Q: The target is the molybdopterin synthase catalytic subunit from Pseudomonadota: MSVHLLEQGFQPYQWLSEFETQLPSGQHGASASFIGTMRDFNDNESIQHMTLEHYPAMTQRYLEQLEQRAEQQWPLNACLIVHRFGDIHIGDSIVLIGCWSAHRRAALDACAWLIEELKFNAPFWKKEYRQHGTVWVSENTSGN

The starting nanobody, numbered sequentially along its chain, is: EVQLVESGGGLVQAGGSLRLSCVASGITLSKLAMAWYRQPPGNERDWVATIVEGNPSYADSVKGRFTVSRDNAKNTLYLQMNSLEPEDTATYYCWDDFRKIWGQGTLVTVSS

A model of the two together, with the target as the first chain:
């Protein structure tokens, strides 16, 4: 189980590839992953870039507890969370979630659950730099 | 078995410079996330610098004085420490954040 908070940009597929090389061979039969990427559009206005702020000690603990809760609900072989903070630009990866398990149901369900928990409960707040000004965004959106 | 071995510590006068090395053995040095921490005598480990995929970030207390870098050909992470102050006295640890592995540490003593 592994949590990483990064100020710098990262390449999610490289993290997934390297993380898998460290798993015991032949133990997982399924994996599910999610990559959240910064889009160039919100509220019918073009977004230029954004800043994610957080309280570091609180966020680290939240993510660690979230992984532990996922591990308690599903028989995971491994779980990876990588999350950005700081200045983020269009096309940057913001979050990576990876779940590995013996069977597809556990991997898929855990990944989906982690996405929703992060979306609604993660202690970040956003400052978006839009074409016509700056907006502090205090609410997370629902995903479909 | 990945092991991280730090070296380059020692006694230096205030205003001086040192370069610390962290050599990975048993595996290639992580390209994803490596860091330096330090533990002053009698205190907790403090974050110093992180390098993620070649991009560095620094604690405010060392910004402008310390530089983290990587030499993949030598399988080595470096910390260049300039303008050293007595408050920089600590045991310095290499941290592979991706694999969650600590080095054994190297002592730096900065005398006034």

A: All structures and binding effects here are computed, not measured.

Q: What does T50N do in the binder's CDR2?

A: It is predicted to strengthen binding. T50 hydrogen-bonds to the target's loop residue Q8 through its backbone, whereas N50 uses its side chain. An amide can both donate and accept hydrogen bonds, which may suit glutamine. This mutant becomes the template, the design that further mutations build on.

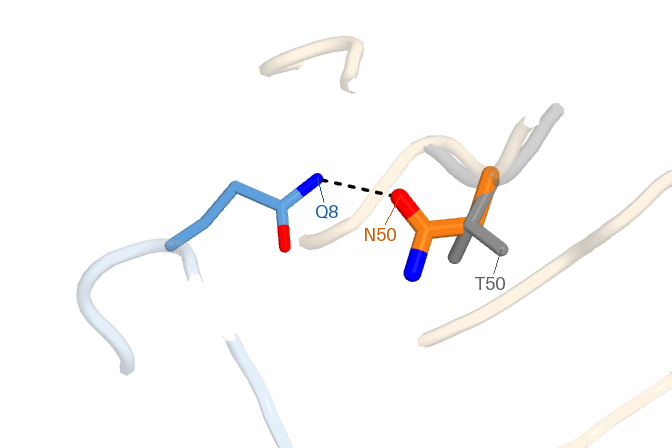
T50N beside the target's Q8, with the old side chain gray, the new one orange and target residues blue. Here and below, any dashes link polar atoms that lie close in one sampled model; only those that persist from model to model count as bonds in the text.

Q: What about A33D, in CDR1?

A: Predicted binding is greatly reduced, so the template stays. A33 rests against W15 on the target's helix, and with aspartate the model finds no convincing bound arrangement. A larger, charged group probably fits poorly against that aromatic ring.

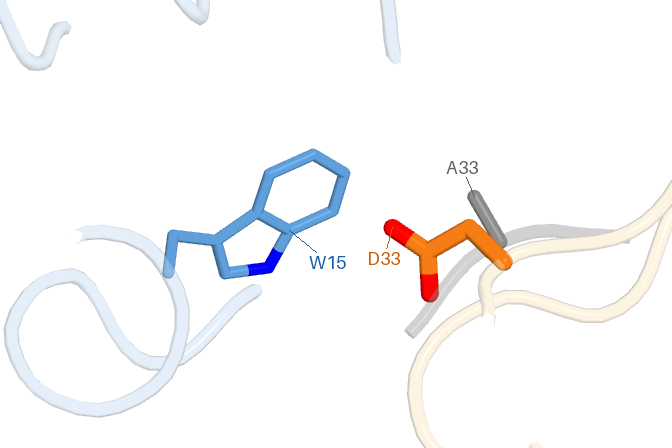
A33D by the target's W15, overlaid on the template's pose.

Q: How does D97E fare in CDR3?

A: It brings a predicted gain and is carried forward. D97 already hydrogen-bonds to H4 on the target's strand. E97 keeps that bond, adds one through its own backbone and lies against the histidine. The extra methylene seems to improve the fit while preserving the charge.

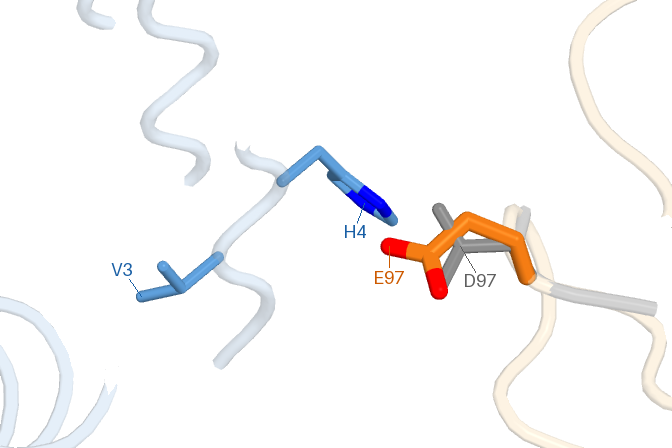
D97E with the target's V3 and H4.

Q: What happens with A33N+P56E+S57T+F98L?

A: This mutant scores far below the template and is dropped. N33 only grazes the target's W15, T57 loses serine's hydrogen bond to target E7, and E56 makes no lasting contact. L98 still meets the same helix residues as phenylalanine.

Elsewhere, the binder's E97 gains contact with target L6 and W15, but its V52 leaves L6, and its E53 and N55 lose hydrogen bonds to W15 and Q8. CDR2 appears to loosen, though no single mutation can be blamed.

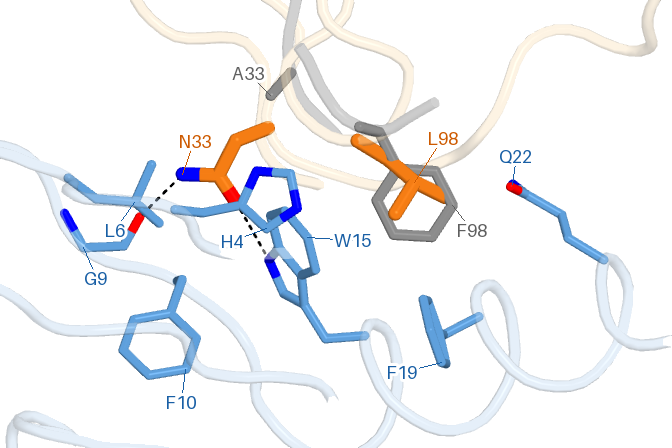
F98L and A33N among the target's H4, L6, G9, F10, W15, F19 and Q22.

Q: And T28S+L29S+K31S+N55S?

A: Predicted binding is improved, and all four enter the template. L29 has no stable contact with the target, but S29 offers a hydroxyl and hydrogen-bonds to the helix residue E18. Positions 28 and 31 stay off the interface, and S55 keeps asparagine's backbone bond and packing with target Q8. The new bond is a plausible cause, but its effect is not isolated.

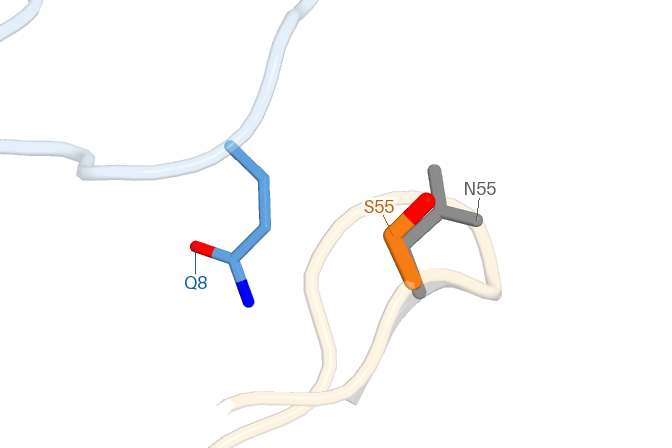
N55S next to the target's Q8.

Q: What comes of L32V+E97S+F98L+K100R?

A: A large predicted loss, leaving the template as it is. The binder's L32 normally lies against target Q14, W15 and E18, and its F98 against W15, E18, F19 and Q22. Its E97 bonds to target H4, and its K100 to the backbone of V3. The mutant alters both the helix and strand contacts and has no reliable pose, so the causes cannot be separated.

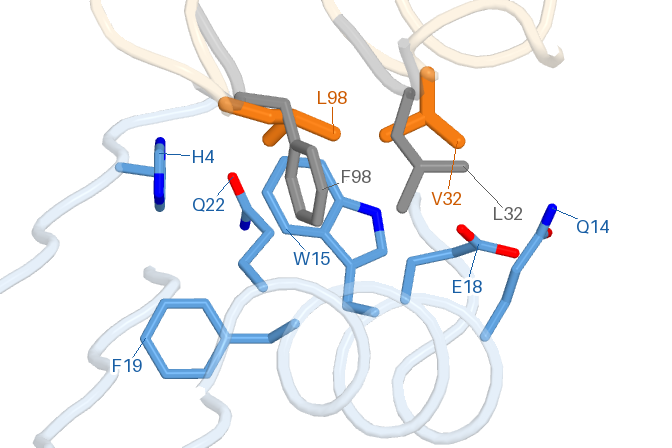
F98L and L32V overlaid on the template's pose, near the target's H4, Q14, W15, E18, F19 and Q22.

Q: What does F98I do alone?

A: It is predicted to weaken binding sharply and is rejected. The model can no longer place the binder with confidence. Isoleucine is hydrophobic too, but its smaller, beta-branched side chain probably cannot replace a flat ring spread across the target's W15, E18, F19 and Q22.

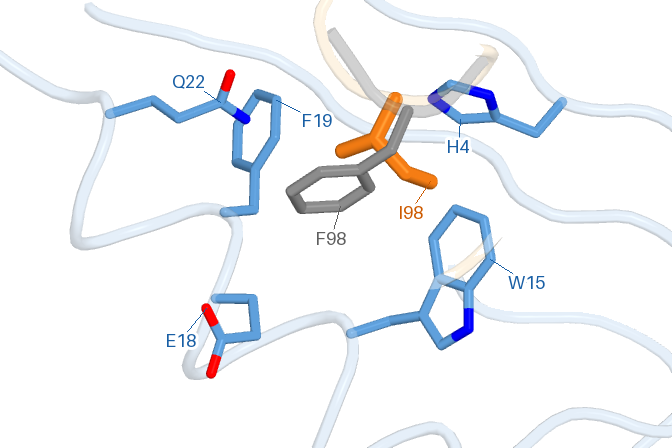
F98I overlaid on the template's pose, with the target's H4, W15, E18, F19 and Q22.

Q: How about S29Y+N50T+E53K+F98I?

A: By the model, this mutant is much less likely to bind, and the template stands. No dependable pose emerges. In the template, E53 lies against target F10 and Q11 and hydrogen-bonds to W15 and the Q11 backbone, bonds that lysine is unlikely to reproduce. The residues bonding to target E18 and Q8 also change. F98I is damaging enough alone, however, so this says little about the others.

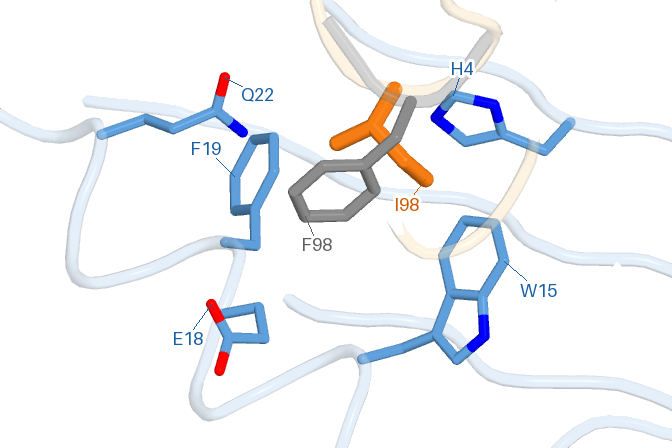
F98I from this combination, overlaid on the template's pose by the target's H4, W15, E18, F19 and Q22.

Q: What is the effect of L32A?

A: Predicted binding falls steeply, so leucine stays. No credible complex is found with alanine, whose methyl group is presumably too short to cover the target's Q14, W15 and E18.

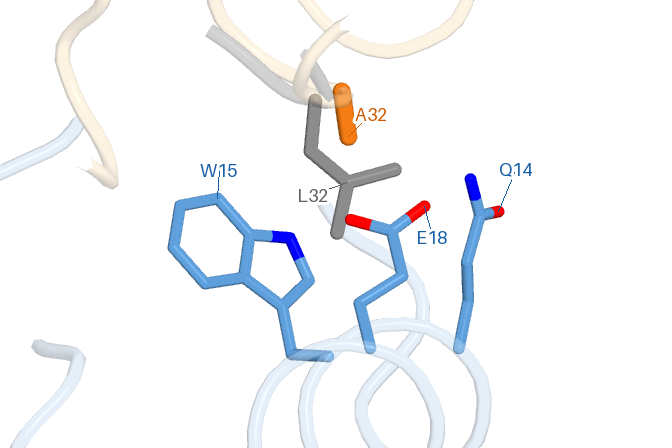
L32A facing the target's Q14, W15 and E18.

Q: And E97Q?

A: It scores below the template and is not kept. Glutamate's hydrogen bond and packing with target H4 give way to faint contact with H4, L5 and L6. Since glutamine is nearly the same size, the carboxylate itself seems to matter, perhaps as a better acceptor for the histidine.

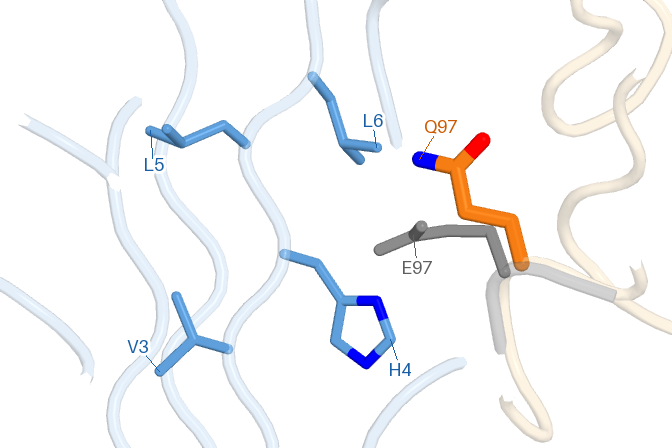
E97Q alongside the target's V3, H4, L5 and L6.

Q: What does E97V give?

A: A large predicted loss, with no well-defined pose, so it is discarded. Valine is short and nonpolar, and its side chain cannot replace glutamate's hydrogen bond to the target's H4.

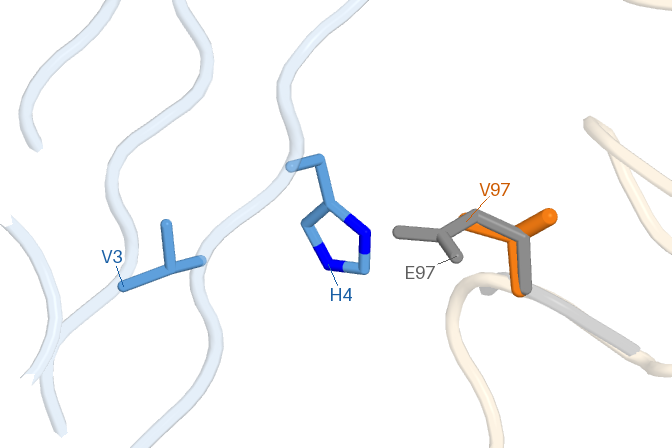
E97V overlaid on the template's pose, by the target's V3 and H4.

Q: And E97R?

A: This mutant is far less likely to bind, by the model, and E97 remains. Its placement on the target is uncertain. Arginine has reach, but it puts a bulky, positive hydrogen-bond donor where the target's H4 appears to prefer an acidic acceptor.

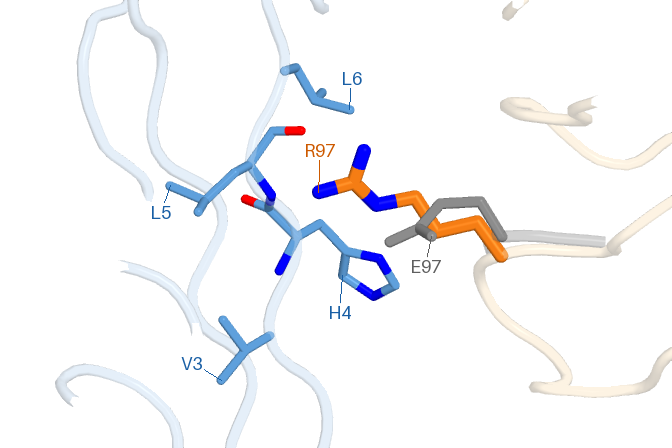
E97R overlaid on the template's pose, near the target's V3, H4, L5 and L6.

Q: What happens with K100L, also in CDR3?

A: Predicted binding is strongly reduced, and lysine is retained. Leucine still lies against target H4, but it has no amino group to bond to the V3 backbone. The binder's E97 also loses its hydrogen bond to H4, suggesting that the lysine helps hold this glutamate in place.

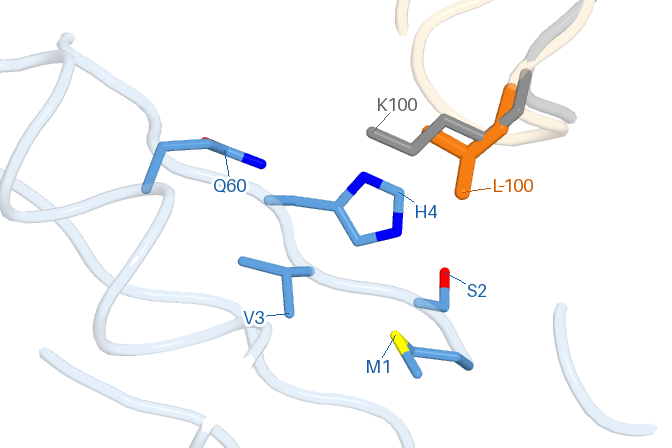
K100L with the target's M1, S2, V3, H4 and Q60.

Q: How does L32Q+E53I+S55N+F98Y compare?

A: It scores far below the template, yields no trustworthy pose and is set aside. Q32 and Y98 bring polar groups to the patch around target W15, while I53 lacks the carboxylate that bonds to W15 and Q11. N55 restores a residue that previously contacted target Q8 just as serine does. The first three are likelier culprits, but none is isolated.

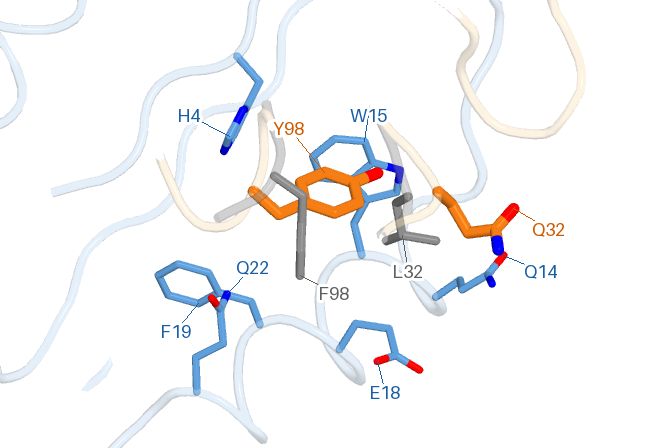
F98Y and L32Q overlaid on the template's pose, among the target's H4, Q14, W15, E18, F19 and Q22.

Q: What about P56N, in CDR2?

A: It is predicted to weaken binding, so proline stays. Both residues only brush the target's Q8, and the contacts do not explain the loss. Proline's rigidity may help shape the loop.

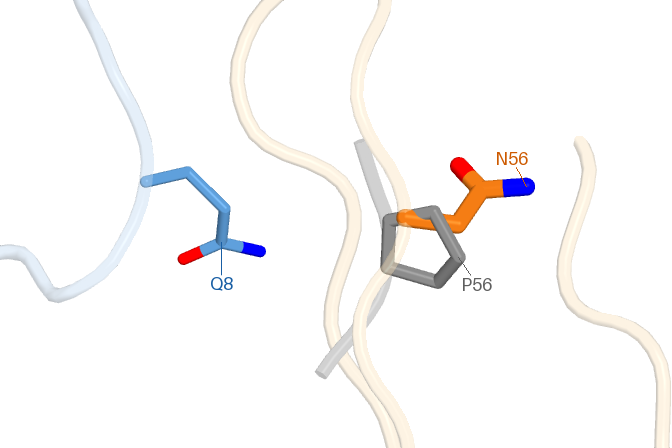
P56N near the target's Q8.

Q: What does L32P do?

A: The result is a heavy predicted loss, and the template is unchanged. Proline still contacts the target's W15 but gives up Q14 and E18. Its compact ring probably lacks leucine's reach and may also distort CDR1.

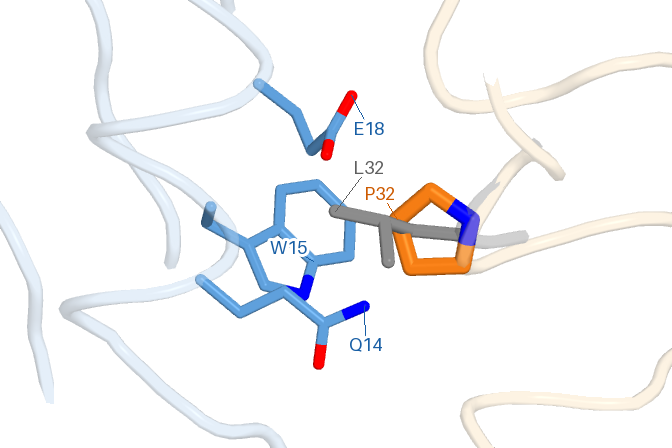
L32P against the target's Q14, W15 and E18.

Q: And L32F?

A: Predicted binding is again greatly reduced, and the mutant is dropped. The model settles on no clear pose, perhaps because the ring is too bulky for leucine's place against target Q14, W15 and E18. With alanine and proline also faring badly, the site appears to need a particular size and shape.

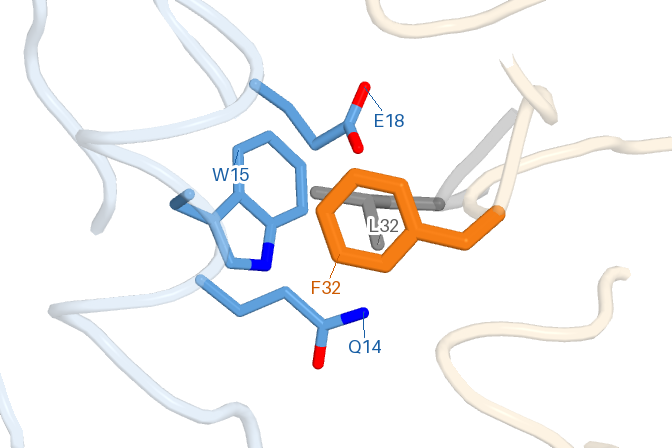
L32F beside the target's Q14, W15 and E18.

Q: What does the reversion N50T do?

A: Predicted binding is essentially unchanged, and the template keeps N50. The side-chain bond to target Q8 reverts to a backbone bond, and the binder's S57 gains packing against Q8, which may compensate. Asparagine's earlier advantage thus seems to depend on the surrounding sequence.

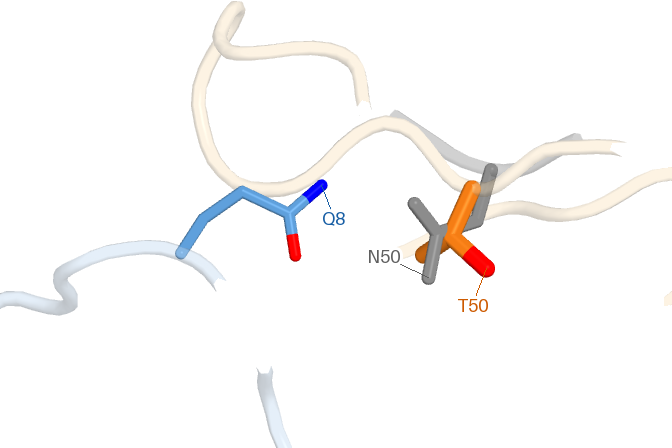
N50T next to the target's Q8.

Q: Which design comes out best?

A: The one carrying T28S+L29S+K31S+T50N+N55S+D97E. Its predicted binding is greatly improved over the start, and its interface is modelled with confidence: EVQLVESGGGLVQAGGSLRLSCVASGISSSSLAMAWYRQPPGNERDWVANIVEGSPSYADSVKGRFTVSRDNAKNTLYLQMNSLEPEDTATYYCWDEFRKIWGQGTLVTVSS

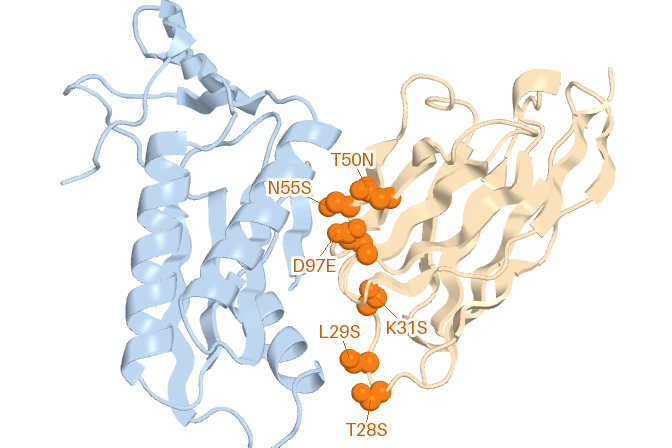
The whole final complex, with the target pale blue, the binder pale orange and side chains that differ from the start as orange spheres.

Q: What does this target want from a binder?

A: The predictions favor closely fitted hydrophobic side chains on the target's helix around W15: leucine at binder position 32, alanine at 33 and phenylalanine at 98. At the target's strand, they favor glutamate at 97 to bond with H4 and lysine at 100 to bond with the V3 backbone.

Along the target's loop, the best model has the binder's V52 against L6 and Q8, its E53 bonding to Q11 and W15, its S55 to Q8 and its S57 to E7. Its S29 adds a bond to E18 on the helix. These are not tested singly, so their individual value is less certain. Position 50 accepts asparagine or threonine, and 56 prefers proline to asparagine.

The predictions argue against shrinking or enlarging L32, putting an acid at 33, trading the ring at 98 for isoleucine, removing or reversing the charge at 97, and replacing K100 with a side chain that can only pack.